# Editing a minibinder against VirB9

The target is the P-type conjugative transfer protein VirB9 from Rickettsiales.

Target sequence: MKYYHKITLCLLALILPNLVSAEELHNPSQQGLKVDSRIKTFVYDESDIYKIVVHKGFQTSIELGSNEEVETISLGAPYAWTITPVGRRIFIKPHEENIHTNMSIITNKRSYQFEVLAKKPSNKIDDRLAYVVRFYYPSNNNNDQ

Starting binder: DEDEEEELARLLAAAFPPDLLSTGEYEIVARSLLERFQQNEAARGSKGPVTIPFPPLSDEVSEIFERLFDSPFFSAELFDIIFDRLEDFLRRQ

Predicted starting complex, target first:
């Protein structure tokens, strides 16, 4: 058996390892991508409480679903927050640090429960730091409609 | 209030490409943002928990905001600047 058949298979294998880089992208470790992405995507569940960290003086946006609009927002420490809902987006900005509050958002479609911690900006990595909060809304192939 | 609305509309128009929205559409955005910000500022005077109602936007206004937010020139940093300007407007009252 000559080397040119094995060389051809090796060249195909060399091309395949270049595609293996996509496996690392498909299967990103919890390192890096979670820390480097301050976009937090939660799976929506009406029974969940979504825990996020925000930084004093920095804005976080919460993006809701299609055709969703805020009707009410309830929170426990109103003096410490600027909250501006516009359509399916809510912009929040803490004015104090070390504030831990619940926040309830009622929309025309859903309710959301948050625990929000405002911290002083820091170089330390915090997995819960969010500049953008998004939701995945599970499609119901059976009966969640 | 109308001077604040016009100044905010000009700020918005300067931050986005020409022709993204008309002048009248930027005025609608500015008025809506100012009204929402004023509701929040009124609630901040409370010492305890609050529930803040937000009247629904009309379909026309909602569509204008979707075009604004879908622009590649929209950013959270841009709106942070706009909200700082809104706070300054209210404090000058």
């Amino acid at each position: 058996m000559k080397y040119y058949h094995k060389i051809t298979l090796c060249l195909l294998a060399l091309i395949l390892p270049n595609l293996v880089s996509a496996e690392e992208l498909h299967n990103p470790s919890q390192q890096g991508l979670k820390v480097d992405s301050r976009i937090k995507t939660f799976v929506y569940d009406e029974s969940d409480i979504y825990k996020i960290v925000v930084h004093k003086g920095f804005q976080t946006s919460i993006e809701l679903g299609s055709n969703e609009e805020v009707e009410t927002i309830s929170l426990g420490a109103p003096y410490a927050w600027t909250i501006t809902p516009v359509g399916r987006r809510i912009f929040i900005k803490p004015h104090e640090e070390n504030i831990h509050t619940n926040m309830s958002i009622i929309t025309n479609k859903r309710s959301y429960q948050f625990e929000v911690l405002a911290k002083k900006p820091s170089n330390k990595i915090d997995d819960r730091l969010a500049y953008v909060v998004r939701f995945y809304y599970p499609s119901n192939n059976n009966n969640d409609q | 209030d109308e001077d604040e609305e016009e100044e905010l509309a000009r700020l918005l128009a300067a931050a986005f490409p020409p022709d993204l929205l008309s002048t009248g559409e930027y005025e609608i955005v500015a008025r809506s943002l100012l009204e929402r910000f004023q509701q929040n500022e009124a609630a901040r005077g409370s010492k305890g928990p609050v529930t803040i109602p937000f009247p629904p936007l009309s379909d026309e206004v909602s569509e204008i905001f979707e075009r604004l937010f879908d622009s590649p020139f929209f950013s959270a940093e841009l709106f942070d600047i706009i909200f700082d300007r809104l706070e300054d407007f209210l404090r000058r009252q």

All structures and binding changes here are computed predictions, unconfirmed by measurement.

## R36→V/D84→N

Q: Is R36→V/D84→N predicted to enhance binding to the target?

A: No, it reduces predicted binding. In helix 2, V36 packs against target T84 and P85 but gives up arginine's hydrogen bond to the P85 backbone. In helix 4, N84 replaces a salt bridge to target K93 with a hydrogen bond. Either loss could matter. The starting binder remains the running best.

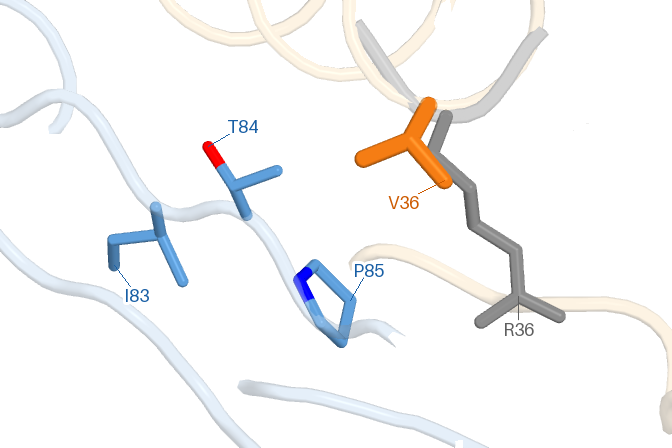
R36→V beside target I83, T84 and P85, with the old side chain gray, the new one orange and target residues blue. Only one of the repeated predictions is pictured each time, with dashes for its possible hydrogen bonds; the text goes by what most predictions agree on, which may be fewer bonds.

## L57→K/F83→L

Q: What is L57→K/F83→L likely to do to binding?

A: Likely diminish it greatly. Loop residue K57 still touches target E69, but the backbone hydrogen bond disappears and no salt bridge forms. In helix 4, F83 rests against target Q59, T84 and F91, whereas the smaller leucine only grazes the first two. Both edits are dropped.

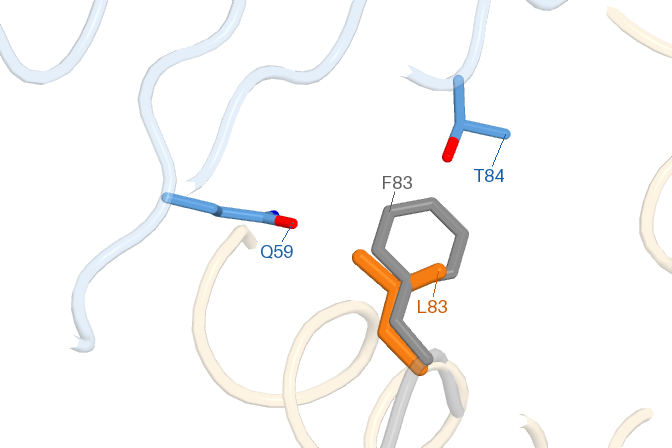
F83→L beside target Q59 and T84.

## I52→H/D80→T

Q: Suppose I52→H/D80→T were present. Would the modelled binder be poorer?

A: Yes, much poorer. H52 preserves the binder strand's backbone pairing with target I73, but puts a polar ring against that hydrophobic side chain. In helix 4, neutral T80 still touches target Q59 but loses aspartate's salt bridge to K93. Either could be costly, and neither is kept.

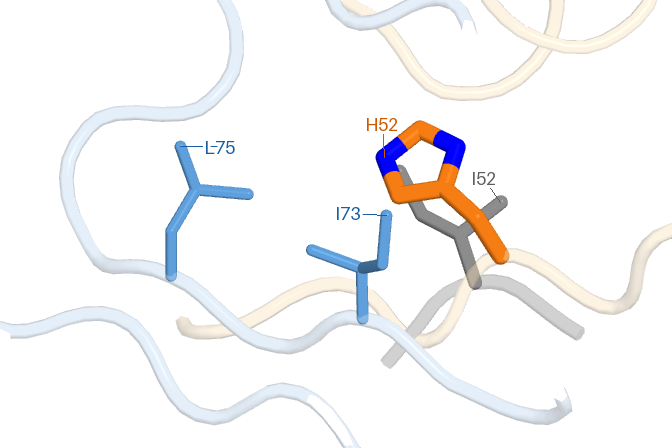
I52→H beside target I73 and L75.

## R44→F/V50→I

Q: Does R44→F/V50→I make the binder stickier in the prediction?

A: No, less sticky. In helix 2, F44 packs against target L75, P78 and I83, but cannot make arginine's hydrogen bond to the Y79 backbone. On the strand, I50 repeats valine's contacts with target L75 and P78. The new hydrophobic packing apparently fails to cover the losses, so the running best stands.

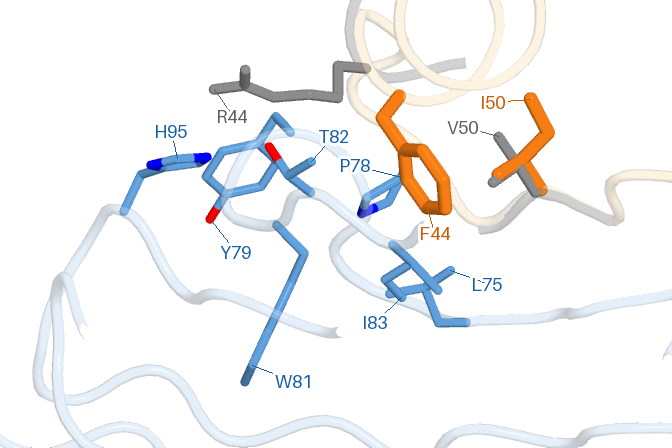
R44→F/V50→I near target L75, P78, Y79 and I83.

## N40→D/F79→V

Q: What is the call on N40→D/F79→V: keep, cut or indifferent?

A: Cut; predicted binding worsens. In helix 2, D40 retains asparagine's contacts with target T82 and I83. In helix 4, V79 still touches target F91 and adds Q59. Binder R44 loses its hydrogen bond to target Y79. Added charge at 40 or the missing ring at 79 might contribute, though the contacts say little.

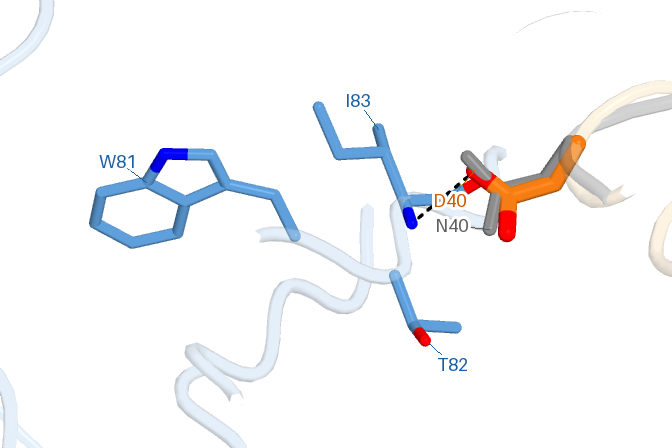
N40→D beside target W81, T82 and I83.

## A43→G/F54→M

Q: What would you expect from A43→G/F54→M?

A: Expect much weaker binding. Position 43 only brushes target P78 either way, but glycine may destabilize helix 2. Loop residue M54 keeps the backbone bond to target E71 and the packing on P85, while shifting from I73 toward V70. A flexible chain may fill this space less well than a ring. Both edits are discarded.

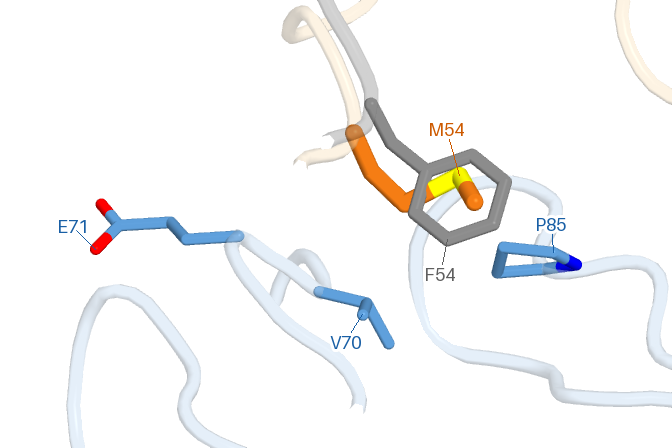
F54→M beside target V70, E71 and P85.

## N40→S/S62→I

Q: Is N40→S/S62→I predicted to enhance binding?

A: Yes, it enhances predicted binding. The smaller S40 keeps the hydrogen bond to the target's I83 backbone and lets go of T82. Binder E41 now hydrogen-bonds to T82, and binder R44 gains packing against target W81, perhaps because serine leaves more room. In helix 3, I62 only skims target E69, as serine does. The pair shares the credit, and this design becomes the running best.

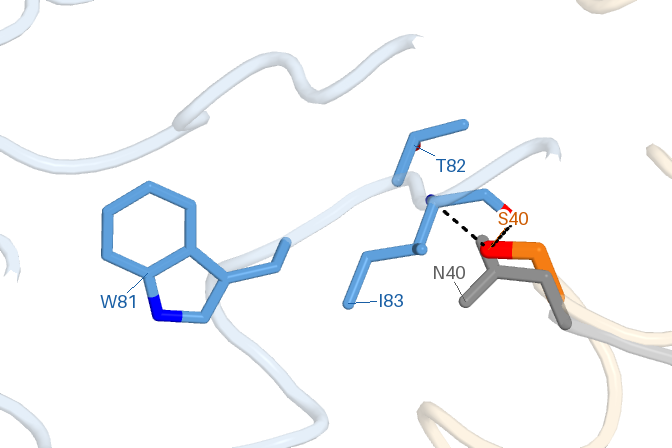
N40→S beside target W81, T82 and I83.

## V50→A/F83→L

Q: What is V50→A/F83→L likely to do to binding?

A: Likely very little. A50 loses packing against target L75 but keeps the backbone pairing with it and the contact with P78. L83 again makes only glancing contact, and the binder shifts. The contacts do not explain why these losses are tolerated. The result hints that L57→K drives the earlier drop involving F83→L, although the backgrounds differ. Neither edit is carried forward.

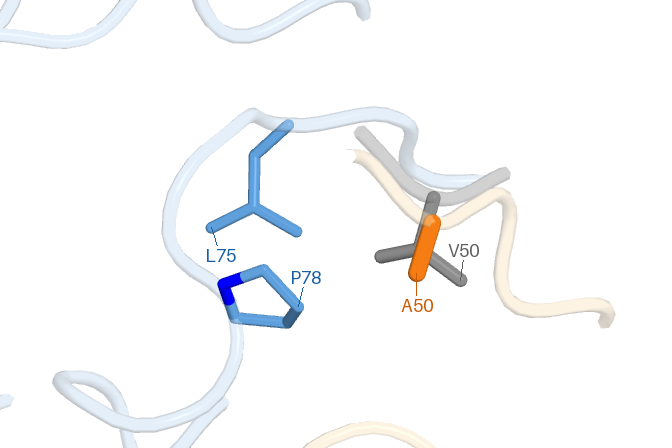
V50→A beside target L75 and P78.

## F69→Y/D70→N

Q: Suppose F69→Y/D70→N were present. Would the modelled binder be poorer?

A: No, about as good as before. In helix 3, Y69 keeps the ring against target R89 and F91, and trades packing on V86 for a hydrogen bond to its backbone. Position 70 stays peripheral, brushing target R88 instead of R89. The running best is unchanged.

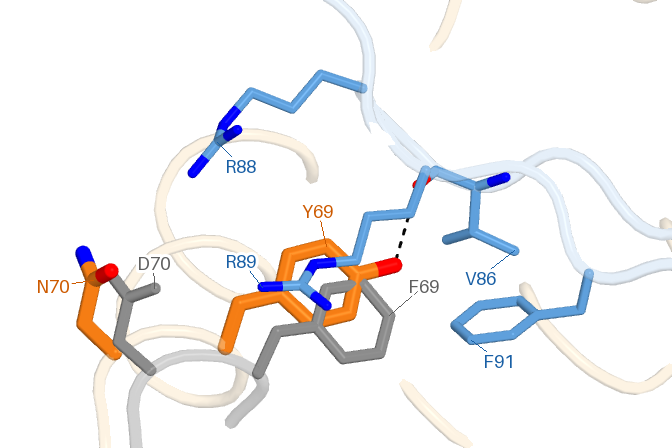
F69→Y/D70→N beside target V86, R88, R89 and F91.

## R44→I/F74→L

Q: Does R44→I/F74→L make the binder stickier in the prediction?

A: No, far less sticky. R44 reaches target P78, Y79, W81 and H95, while the short I44 touches only Y79 and makes no hydrogen bond. In the loop before helix 4, L74 loses phenylalanine's contact with target F91, and the binder shifts. Two separate patches appear to suffer, and both edits are dropped.

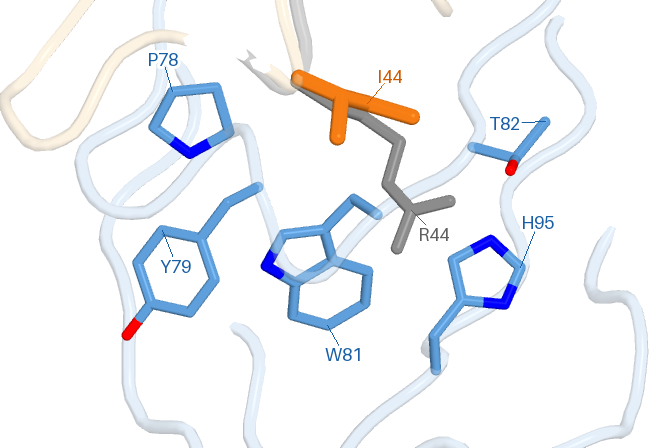
R44→I near target P78, Y79, W81 and H95.

## R44→P/P49→R

Q: What is the call on R44→P/P49→R: keep, cut or indifferent?

A: Cut; predicted binding worsens. P44 has no lasting target contact, and proline may distort helix 2. In the following loop, P49 touches only target G76, whereas R49 also packs against S74 and L75 and hydrogen-bonds to S74, N102 and S104. The binder moves, and these gains seem insufficient to replace R44.

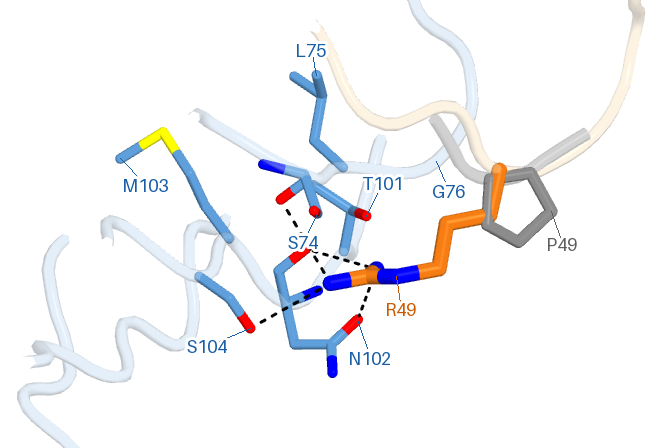
P49→R beside target S74, L75, G76, N102 and S104.

## E66→F/A76→G

Q: What would you expect from E66→F/A76→G?

A: Expect much weaker binding. In helix 3, F66 lies against target R88 but forfeits glutamate's salt bridge, and binder F69 loses target F91. G76 gives up a faint contact with target Q59 and may loosen helix 4. Lost charge pairing and added flexibility are both plausible causes. Neither edit is kept.

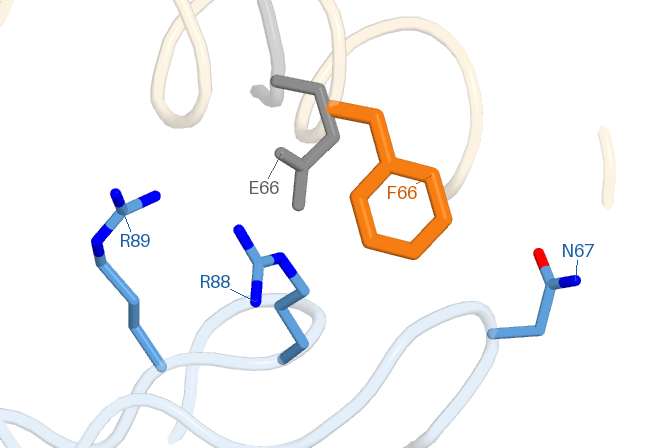
E66→F beside target N67, R88 and R89.

## S40→V/I52→L

Q: Is S40→V/I52→L predicted to enhance binding?

A: No, it sharply reduces predicted binding. V40 touches target I83 but has no hydroxyl to bond with its backbone, and binder R44 loses target W81. L52 keeps the pairing with target I73, though leucine generally favors strands less than β-branched isoleucine does. Either may contribute, and the running best stays.

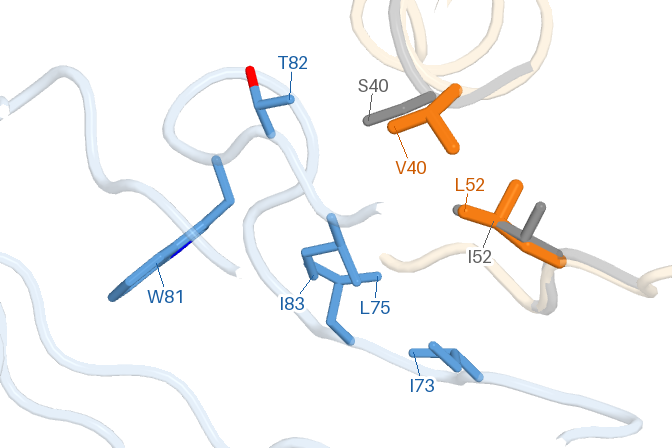
S40→V/I52→L near target I73, L75, W81 and I83.

## L57→I/F74→Q

Q: What is L57→I/F74→Q likely to do to binding?

A: Likely diminish it greatly. I57 preserves the backbone hydrogen bond to target E69, but polar Q74 loses contact with target F91, and the binder shifts. This echoes the design containing F74→L and suggests that the ring matters, though neither design isolates it. Both edits are discarded.

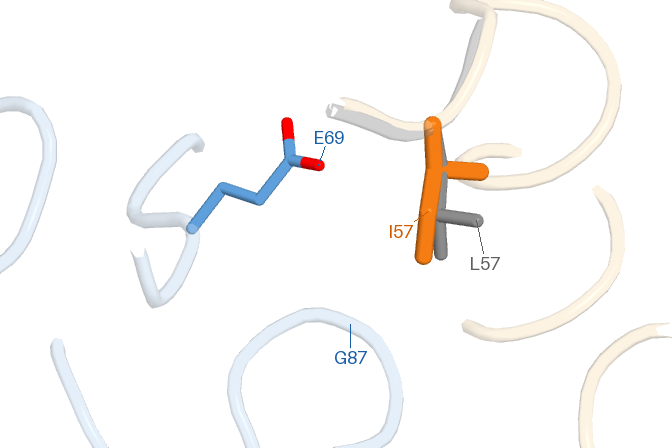
L57→I near target E69 and G87.

## A43→Y/F69→L

Q: Suppose A43→Y/F69→L were present. Would the modelled binder be poorer?

A: Yes, much poorer. Y43 packs against target P78, which alanine only brushes, while L69 keeps target R89 and F91 but loses V86. The binder shifts, separating its R44 from target W81 and breaking its E66 salt bridge to target R88. Bulk at 43 or the lost ring at 69 may be responsible. Neither edit is kept.

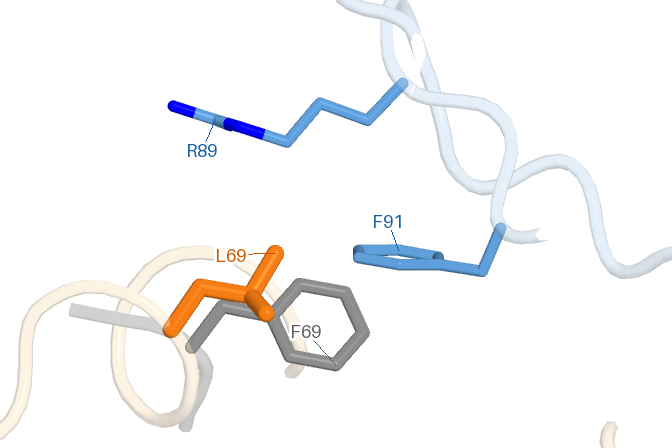
F69→L beside target R89 and F91.

## V29→L/F69→Y

Q: Does V29→L/F69→Y make the binder stickier in the prediction?

A: Yes, stickier. Y69 keeps the packing against target R89 and F91 and now hydrogen-bonds to R89. Binder R36, I62 and F65 gain contacts with target P85, G87 and F91 respectively, while contacts with T82 fade. Position 29, in helix 2, has no persistent target contact before or after, so leucine may act through the binder's own packing. Since F69→Y with D70→N changes little, tyrosine alone cannot be credited. This design becomes the running best.

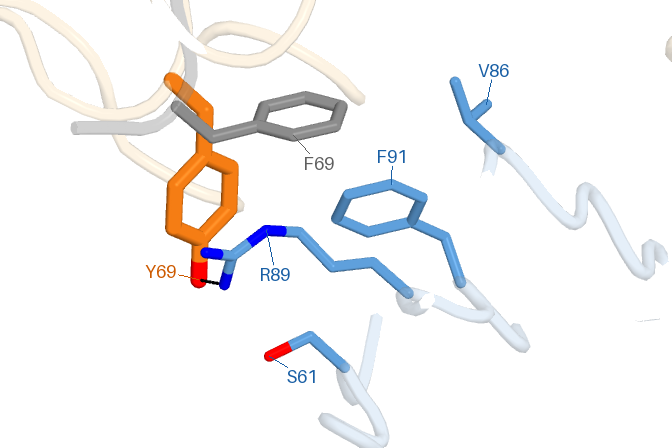
F69→Y beside target S61, V86, R89 and F91.

## What the predictions favor

The best design overall carries V29→L/N40→S/S62→I/F69→Y. It is predicted to bind far better than the starting binder, with a confidently modelled interface.

Final binder: DEDEEEELARLLAAAFPPDLLSTGEYEILARSLLERFQQSEAARGSKGPVTIPFPPLSDEVIEIFERLYDSPFFSAELFDIIFDRLEDFLRRQ

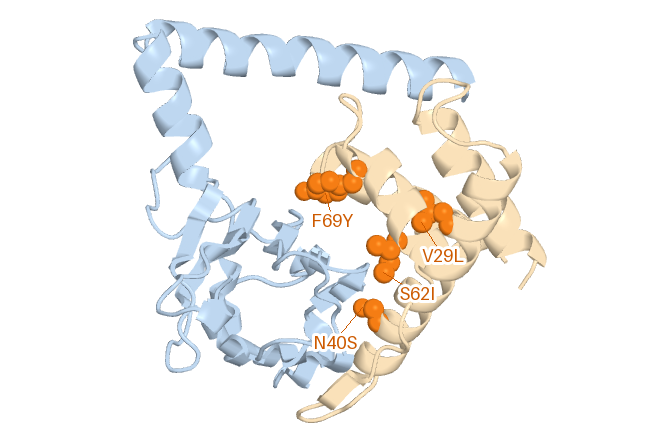
The final complex, with the target pale blue, the binder pale orange and side chains that differ from the start as orange spheres.

The predictions favor a binder whose V50, I52 and F54 pair backbones with target L75, I73 and E71. Isoleucine at 52 and an aromatic ring at 54 look preferable, while 50 tolerates alanine in one design. In helix 2, they favor long arginines at 36 and 44 and a small hydrogen-bonding residue at 40, reaching the target backbone at P85, Y79 and I83 respectively.

Around target F91, they favor the binder's aromatic F65, Y69, F74 and F79. Acidic side chains suit the basic residues nearby: binder E66 pairs with target R88 or, in the final design, R89, and binder D80 and D84 pair with target K93.

Because every design changes two residues, these preferences are inferences. The predictions argue against replacing R44 or F74, neutralizing those acids, putting glycine or proline in the helices, and trading a hydrogen bond or salt bridge for hydrophobic contact alone.